Designing a minibinder against a Deinococcus sonorensis response regulator

The target is a response regulator from Deinococcus sonorensis, or possibly one domain of it.

Target sequence: MLSAPDLLLVEDNNATGTLILSALSYVTPAPRCQIVPSGEAALSVLSAAEGPAQWPRLIVLDLILPGMSGFSLLRHLSDHPQLCRIPVVVLSVSHAEDDILASYKGYASSYLVKPHTFDDWVHMFQALLDFWLRTATLVPRRL

Starting binder sequence: MIEEFRRRLEAILRERDREEARRLFRELIEFAERSKLKLYGLVYAQGLLTILDPDSPEYRRLIIEAARS

Every structure and binding effect described here is a computer prediction rather than a measurement.

Does Y44→D + I51→R, in the binder's third helix, make it stick better to the target?

Result: No, predicted binding is worse. Binder Y44 lies against target F131 and T135 and hydrogen-bonds to T135, while I51 meets target F131, W132 and A136. The variant cannot be placed reliably. Charges probably suit this largely nonpolar patch poorly, though neither substitution can be singled out. The starting design remains the incumbent, the best design so far.

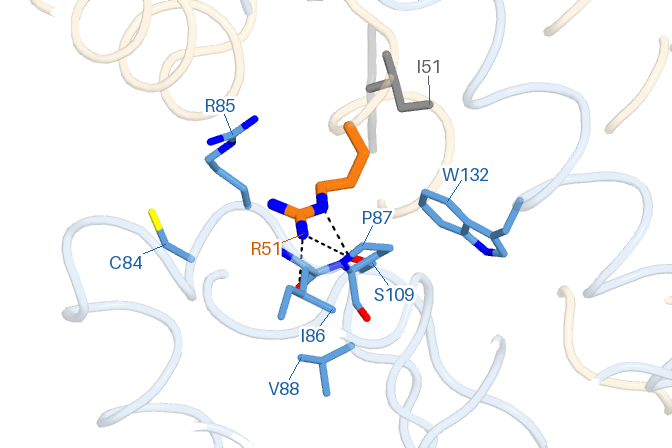
Binder I51→R near target R85, S109 and W132, with the old side chain gray, the new one orange and target residues blue. Throughout, dashed lines are the polar contacts of just the one model drawn; the description keeps to bonds found in a majority of the models.

What affinity change should we expect from E33→R + T50→S?

Result: A predicted increase, and both substitutions are carried forward. Binder position 33, in helix 2, has no steady target contact before or after. In helix 3, S50 still touches target S109 but gives up threonine's hydrogen bond to that backbone and its contact with target W132. Elsewhere, binder L39 reaches target M124, and hydrogen bonds join binder Y59 to the target's A108 backbone and the binder's A67 backbone to target H95. These gains may outweigh the losses, but neither substitution earns the credit alone.

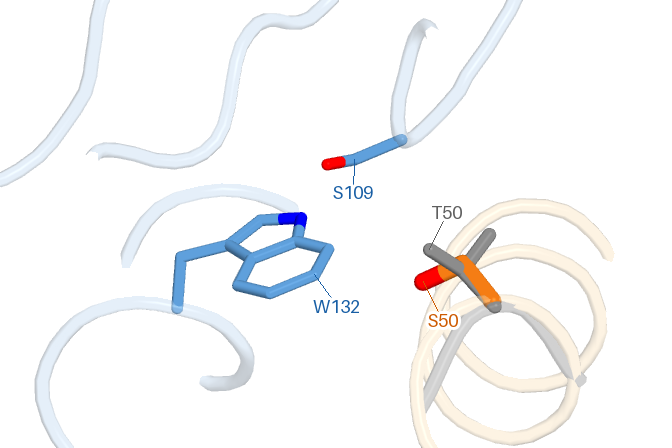
Binder T50→S beside target S109 and W132.

Which binds more tightly, the V43→I variant or the incumbent?

Result: Neither; they are predicted to be equivalent, so V43 stays. This helix 3 valine rests on target L112, A127 and L128. Isoleucine also reaches target M124, but binder L39 loses target D120 and Y44 loses its hydrogen bond to target T135. The changes plausibly cancel.

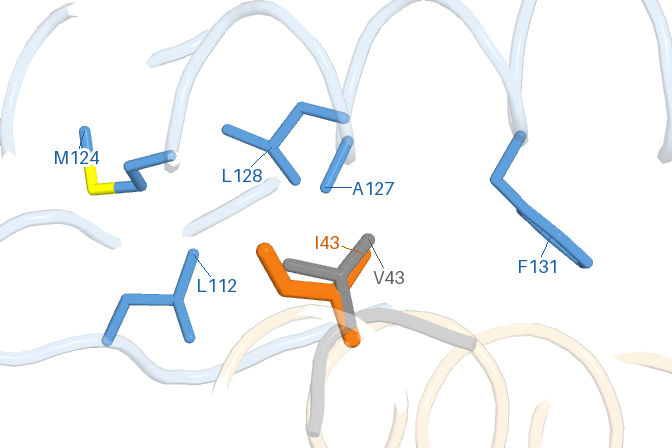
Binder V43→I among target L112, M124, A127 and L128.

Is the I51→F variant a stronger binder?

Result: No, it is predicted to be weaker, and I51 stays. Isoleucine fits against target F131, W132 and A136, whereas phenylalanine yields no dependable bound structure. Both are hydrophobic, so the ring's size or shape is the likely difficulty.

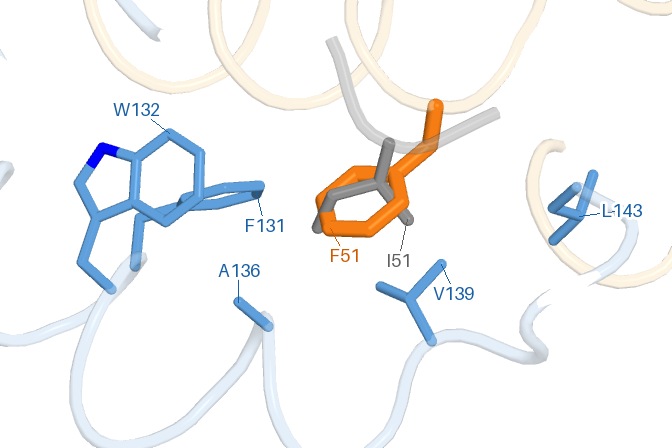
Binder I51→F near target F131, W132 and A136.

Does R6→L + Y44→A + Q46→K enhance binding?

Result: No, it greatly reduces predicted binding and is discarded. In the incumbent, R6 on helix 1 forms a salt bridge with target D130, though close to the like charge of target R134. Binder Y44 covers target F131 and T135, and Q46 hydrogen-bonds to target S110 and the Y111 backbone. The variant has no trustworthy placement. Removing the salt bridge and the aromatic ring could both hurt, but the three effects cannot be separated.

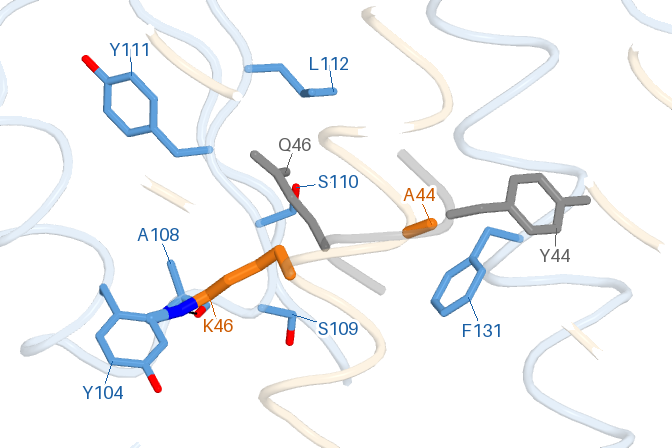
Binder Q46→K and Y44→A near target S110, Y111 and F131.

Would you expect V43→G to keep, gain or lose binding?

Result: It is predicted to lose a great deal, so valine stays. Glycine has no side chain to lay on target L112, A127 and L128, and it tends to destabilize helices. Either could explain why no convincing complex emerges.

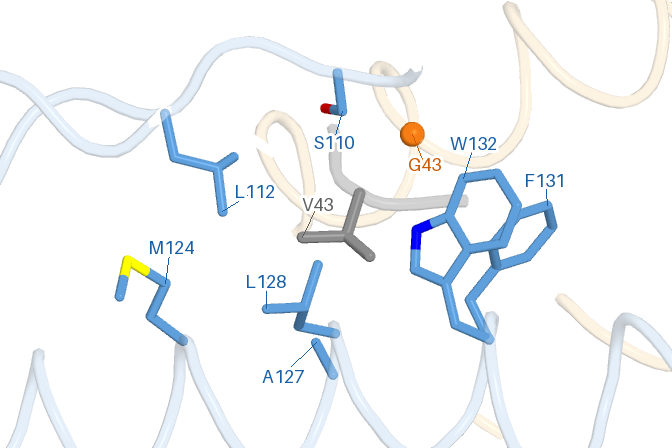
Binder V43→G facing target L112, A127 and L128.

Does L37→N + Q46→T + L48→F make the binder stick better?

Result: Yes, predicted binding improves greatly, and this variant becomes the incumbent. Binder position 37, in a loop, has no lasting target contact either way. In helix 3, T46 keeps a hydrogen bond to target S110 but sheds glutamine's packing there and its bond to the target's Y111 backbone. Binder F48 meets target F131 and T135, where leucine met F131 and V139, perhaps benefiting from contact between aromatic rings. Binder R6 now lies along target T135 and L138 and bonds to the L138 backbone, while Y40 loses contacts with target Q126 and A127 and its bond to D130. This comparison cannot divide the credit.

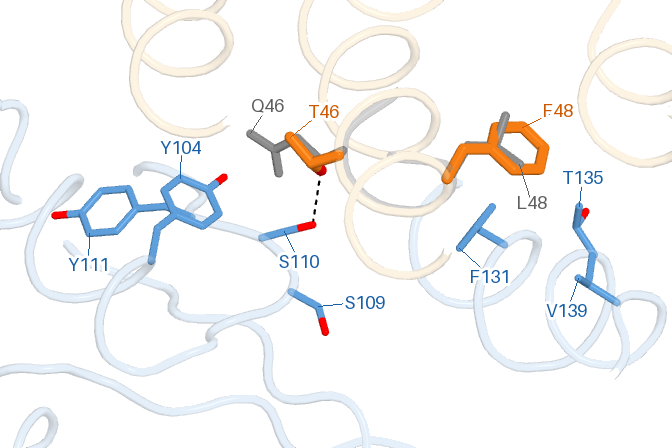
Binder Q46→T and L48→F near target S110, Y111, F131 and T135.

What is the expected affinity change for L39→V + T46→Q?

Result: A large predicted decrease, and neither substitution is kept. In helix 3, the shorter V39 holds target M124 but loses D120. Binder Q46 trades the hydrogen bond to target S110 for packing there and a bond to the Y111 backbone. Binder R6 also lets go of target T135 and L138, while Y40 regains target A127 and its bond to D130. Either substitution could be responsible.

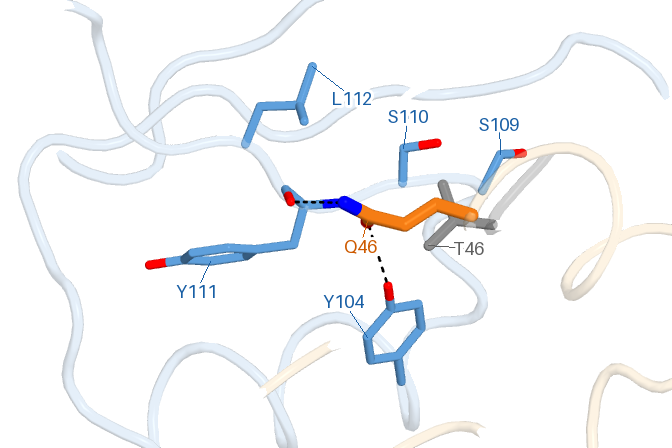
Binder T46→Q beside target S110 and Y111.

Compare I51→A with the incumbent: which binds more tightly?

Result: The incumbent, by a wide predicted margin, so it stays. Binder I51 presses on target F131 and W132. Alanine's methyl group is probably too short to do so, and the variant finds no clear binding position.

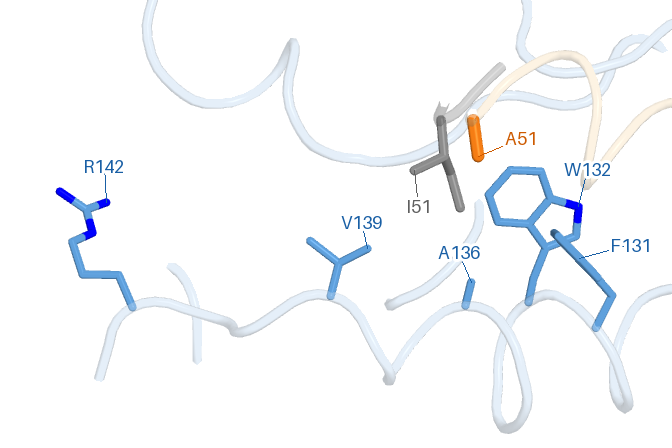
Binder I51→A opposite target F131 and W132.

Does T46→Q on its own give a stronger binder?

Result: No, it is predicted to be far weaker, and T46 stays. Glutamine again exchanges the hydrogen bond to target S110 for packing and a bond to the Y111 backbone. Binder R6 loses target T135 and its bond to L138, and binder E10 loses target P140, although Y40 and Y44 gain hydrogen bonds. This isolates a preference for threonine over glutamine, perhaps because the longer side chain changes how the whole binder sits. It also means that the earlier paired loss need not involve L39→V.

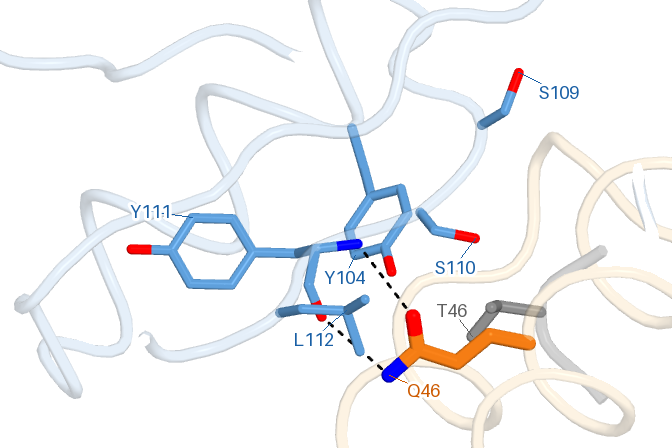
Binder T46→Q near target S109, S110, Y111 and L112.

Does R14→E + E20→R + L39→V enhance binding?

Result: No, computed binding falls sharply, and the incumbent stands. The charge reversals, in helices 1 and 2, have no stable target contacts before or after. Binder V39 again keeps target M124 without D120. Binder L9 and L13 gain contacts with target L138 and P140 respectively, while R6 and E10 lose some of theirs. Valine may contribute, but indirect effects of the charges cannot be excluded.

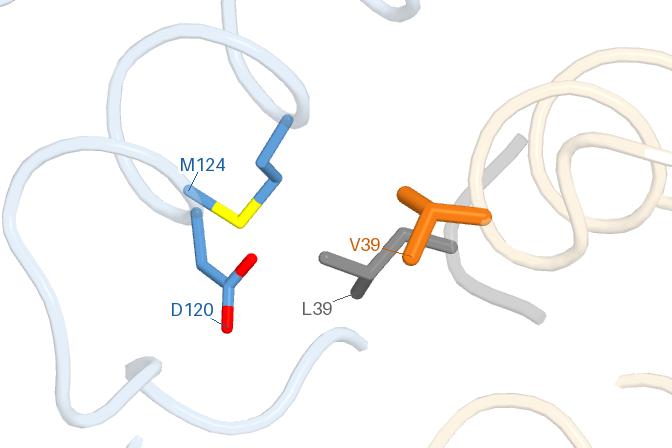
Binder L39→V beside target D120 and M124.

Is I51→V likely to keep, gain or lose binding?

Result: It is expected to lose heavily and is set aside. Valine is only one carbon smaller, yet no reliable complex is found. The target's F131 and W132 apparently call for isoleucine's full reach.

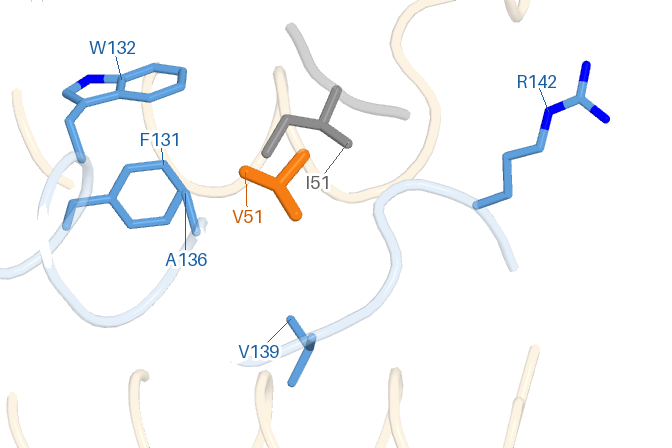
Binder I51→V facing target F131 and W132.

In your view, does L13→M help the binder stick to the target?

Result: No, modelled binding is much worse, so L13 stays. This helix 1 leucine only grazes target V139 and P140. Methionine settles against target P140 and binder Y40 gains contacts, but R6 loses target T135 and its bond to L138, and L9 loses target V139. A closer contact in one place may disturb the rest of the helix.

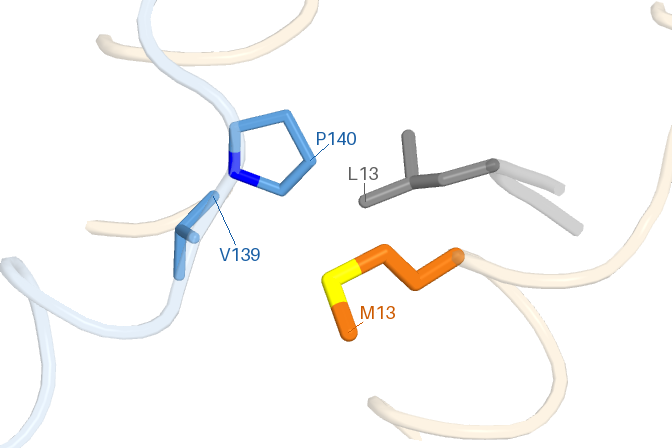
Binder L13→M near target V139 and P140, with the old binder laid onto the new pose.

What should happen to affinity with T46→Y + I51→V?

Result: A large predicted decrease, leaving the incumbent in place. Binder T46 bonds to target S110 and I51 rests on target F131 and W132, but the variant's placement is uncertain. Since I51→V alone is very damaging, we learn little about tyrosine at 46.

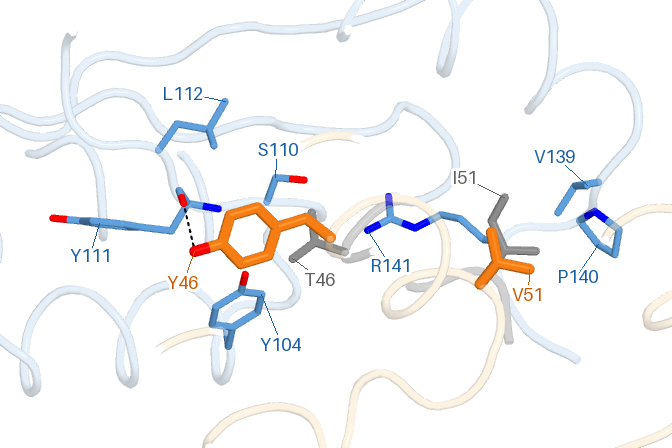
Binder T46→Y and I51→V with target S110, Y111, V139 and P140.

Which holds the target more tightly, I64→V or the incumbent?

Result: Neither; the predictions look equivalent, and I64 stays. This helix 4 isoleucine touches target E97, I100 and L101, whereas valine makes no persistent contact. That packing seems to contribute little: a residue can sit at an interface without carrying it.

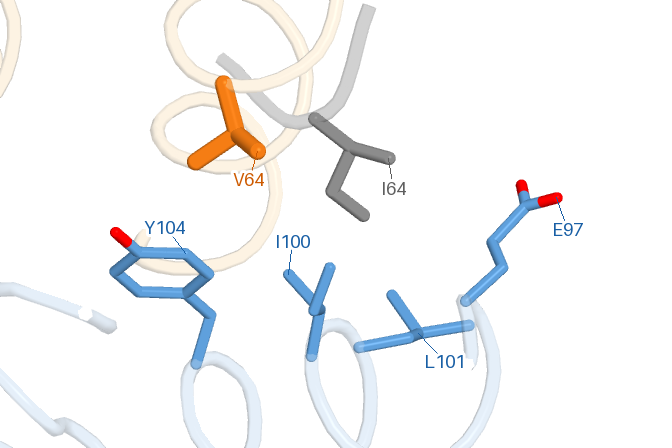
Binder I64→V near target E97, I100, L101 and Y104.

Is L52→I + P54→Y + I64→V a stronger binder?

Result: No, it is predicted to be much weaker, with no well-defined complex, and is dropped. Binder L52 in helix 3 has no steady target contact, and the loop residue P54 just brushes target Y107. Losing I64's packing is tolerated alone, so direct contacts do not explain this. The other substitutions might disturb the binder's turn between helices 3 and 4.

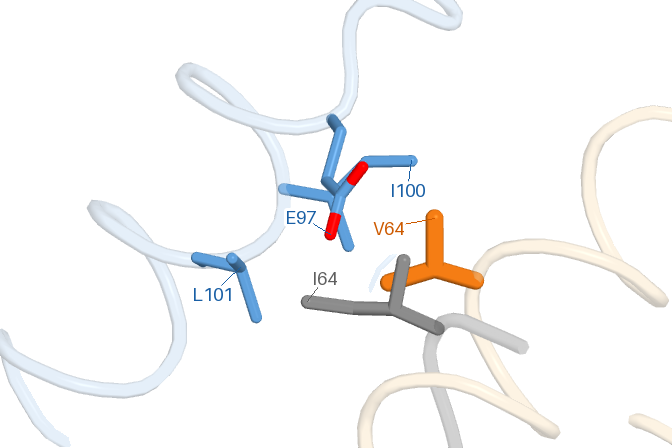
Binder I64→V beside target E97, I100 and L101.

Does S50→Q enhance binding?

Result: Yes, it greatly enhances predicted binding and is kept. Serine simply touches target S109; glutamine keeps that contact and hydrogen-bonds to the backbone of target A108 and S109. Its longer reach and amide group plausibly suit these backbone groups. The binder also shifts: I2 meets target D130 and R134, R6 moves its backbone partner from target L138 to R134, E10 leaves target P140, and T46 loses its bond to target S110. The gain may owe something to this repositioning.

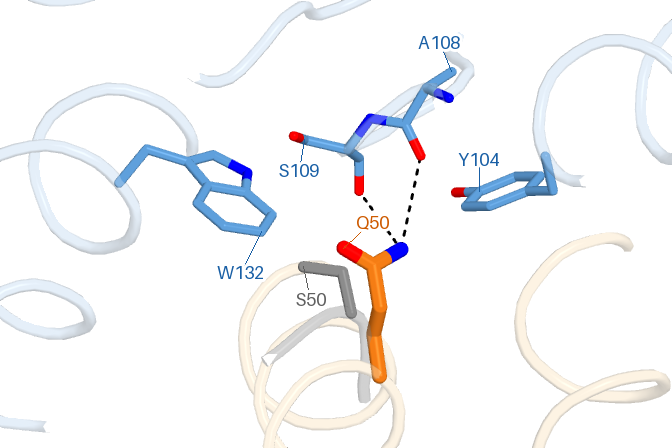
Binder S50→Q near target A108, S109 and W132.

This variant is the best overall and is predicted to bind far better than the start, with a confidently modelled interface. Relative to the start, it carries E33→R + L37→N + Q46→T + L48→F + T50→Q.

Final binder sequence: MIEEFRRRLEAILRERDREEARRLFRELIEFARRSKNKLYGLVYATGFLQILDPDSPEYRRLIIEAARS

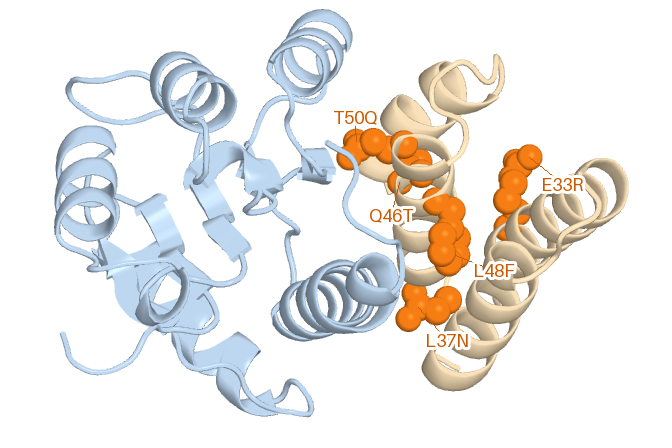
The whole final complex, with the target pale blue, the binder pale orange and side chains that differ from the start as orange spheres.

So what does this target want? The predictions favor a binder whose third helix lays well-fitted nonpolar side chains along the target from M124 to V139. Binder position 51, against target F131 and W132, prefers isoleucine to alanine, valine or phenylalanine. Position 43, against target A127 and L128, accepts valine or isoleucine but not glycine. Binder L39 and the aromatic Y40, Y44 and F48 complete this face, though none is tested alone.

Among the binder's polar positions, the predictions favor glutamine at 50, reaching the target's A108 and S109 backbone, and threonine over glutamine at 46, although threonine's hydrogen bond is absent from the final complex. On helix 1, I2, R6, L9 and E10 engage the target between D130 and V139, and leucine is preferred to methionine at 13. Helix 4 covers target I100, L101 and Y104 and tolerates valine at 64. Above all, the predictions argue against resizing I51, stripping the side chain from position 43, or bringing charges to the patch around target F131.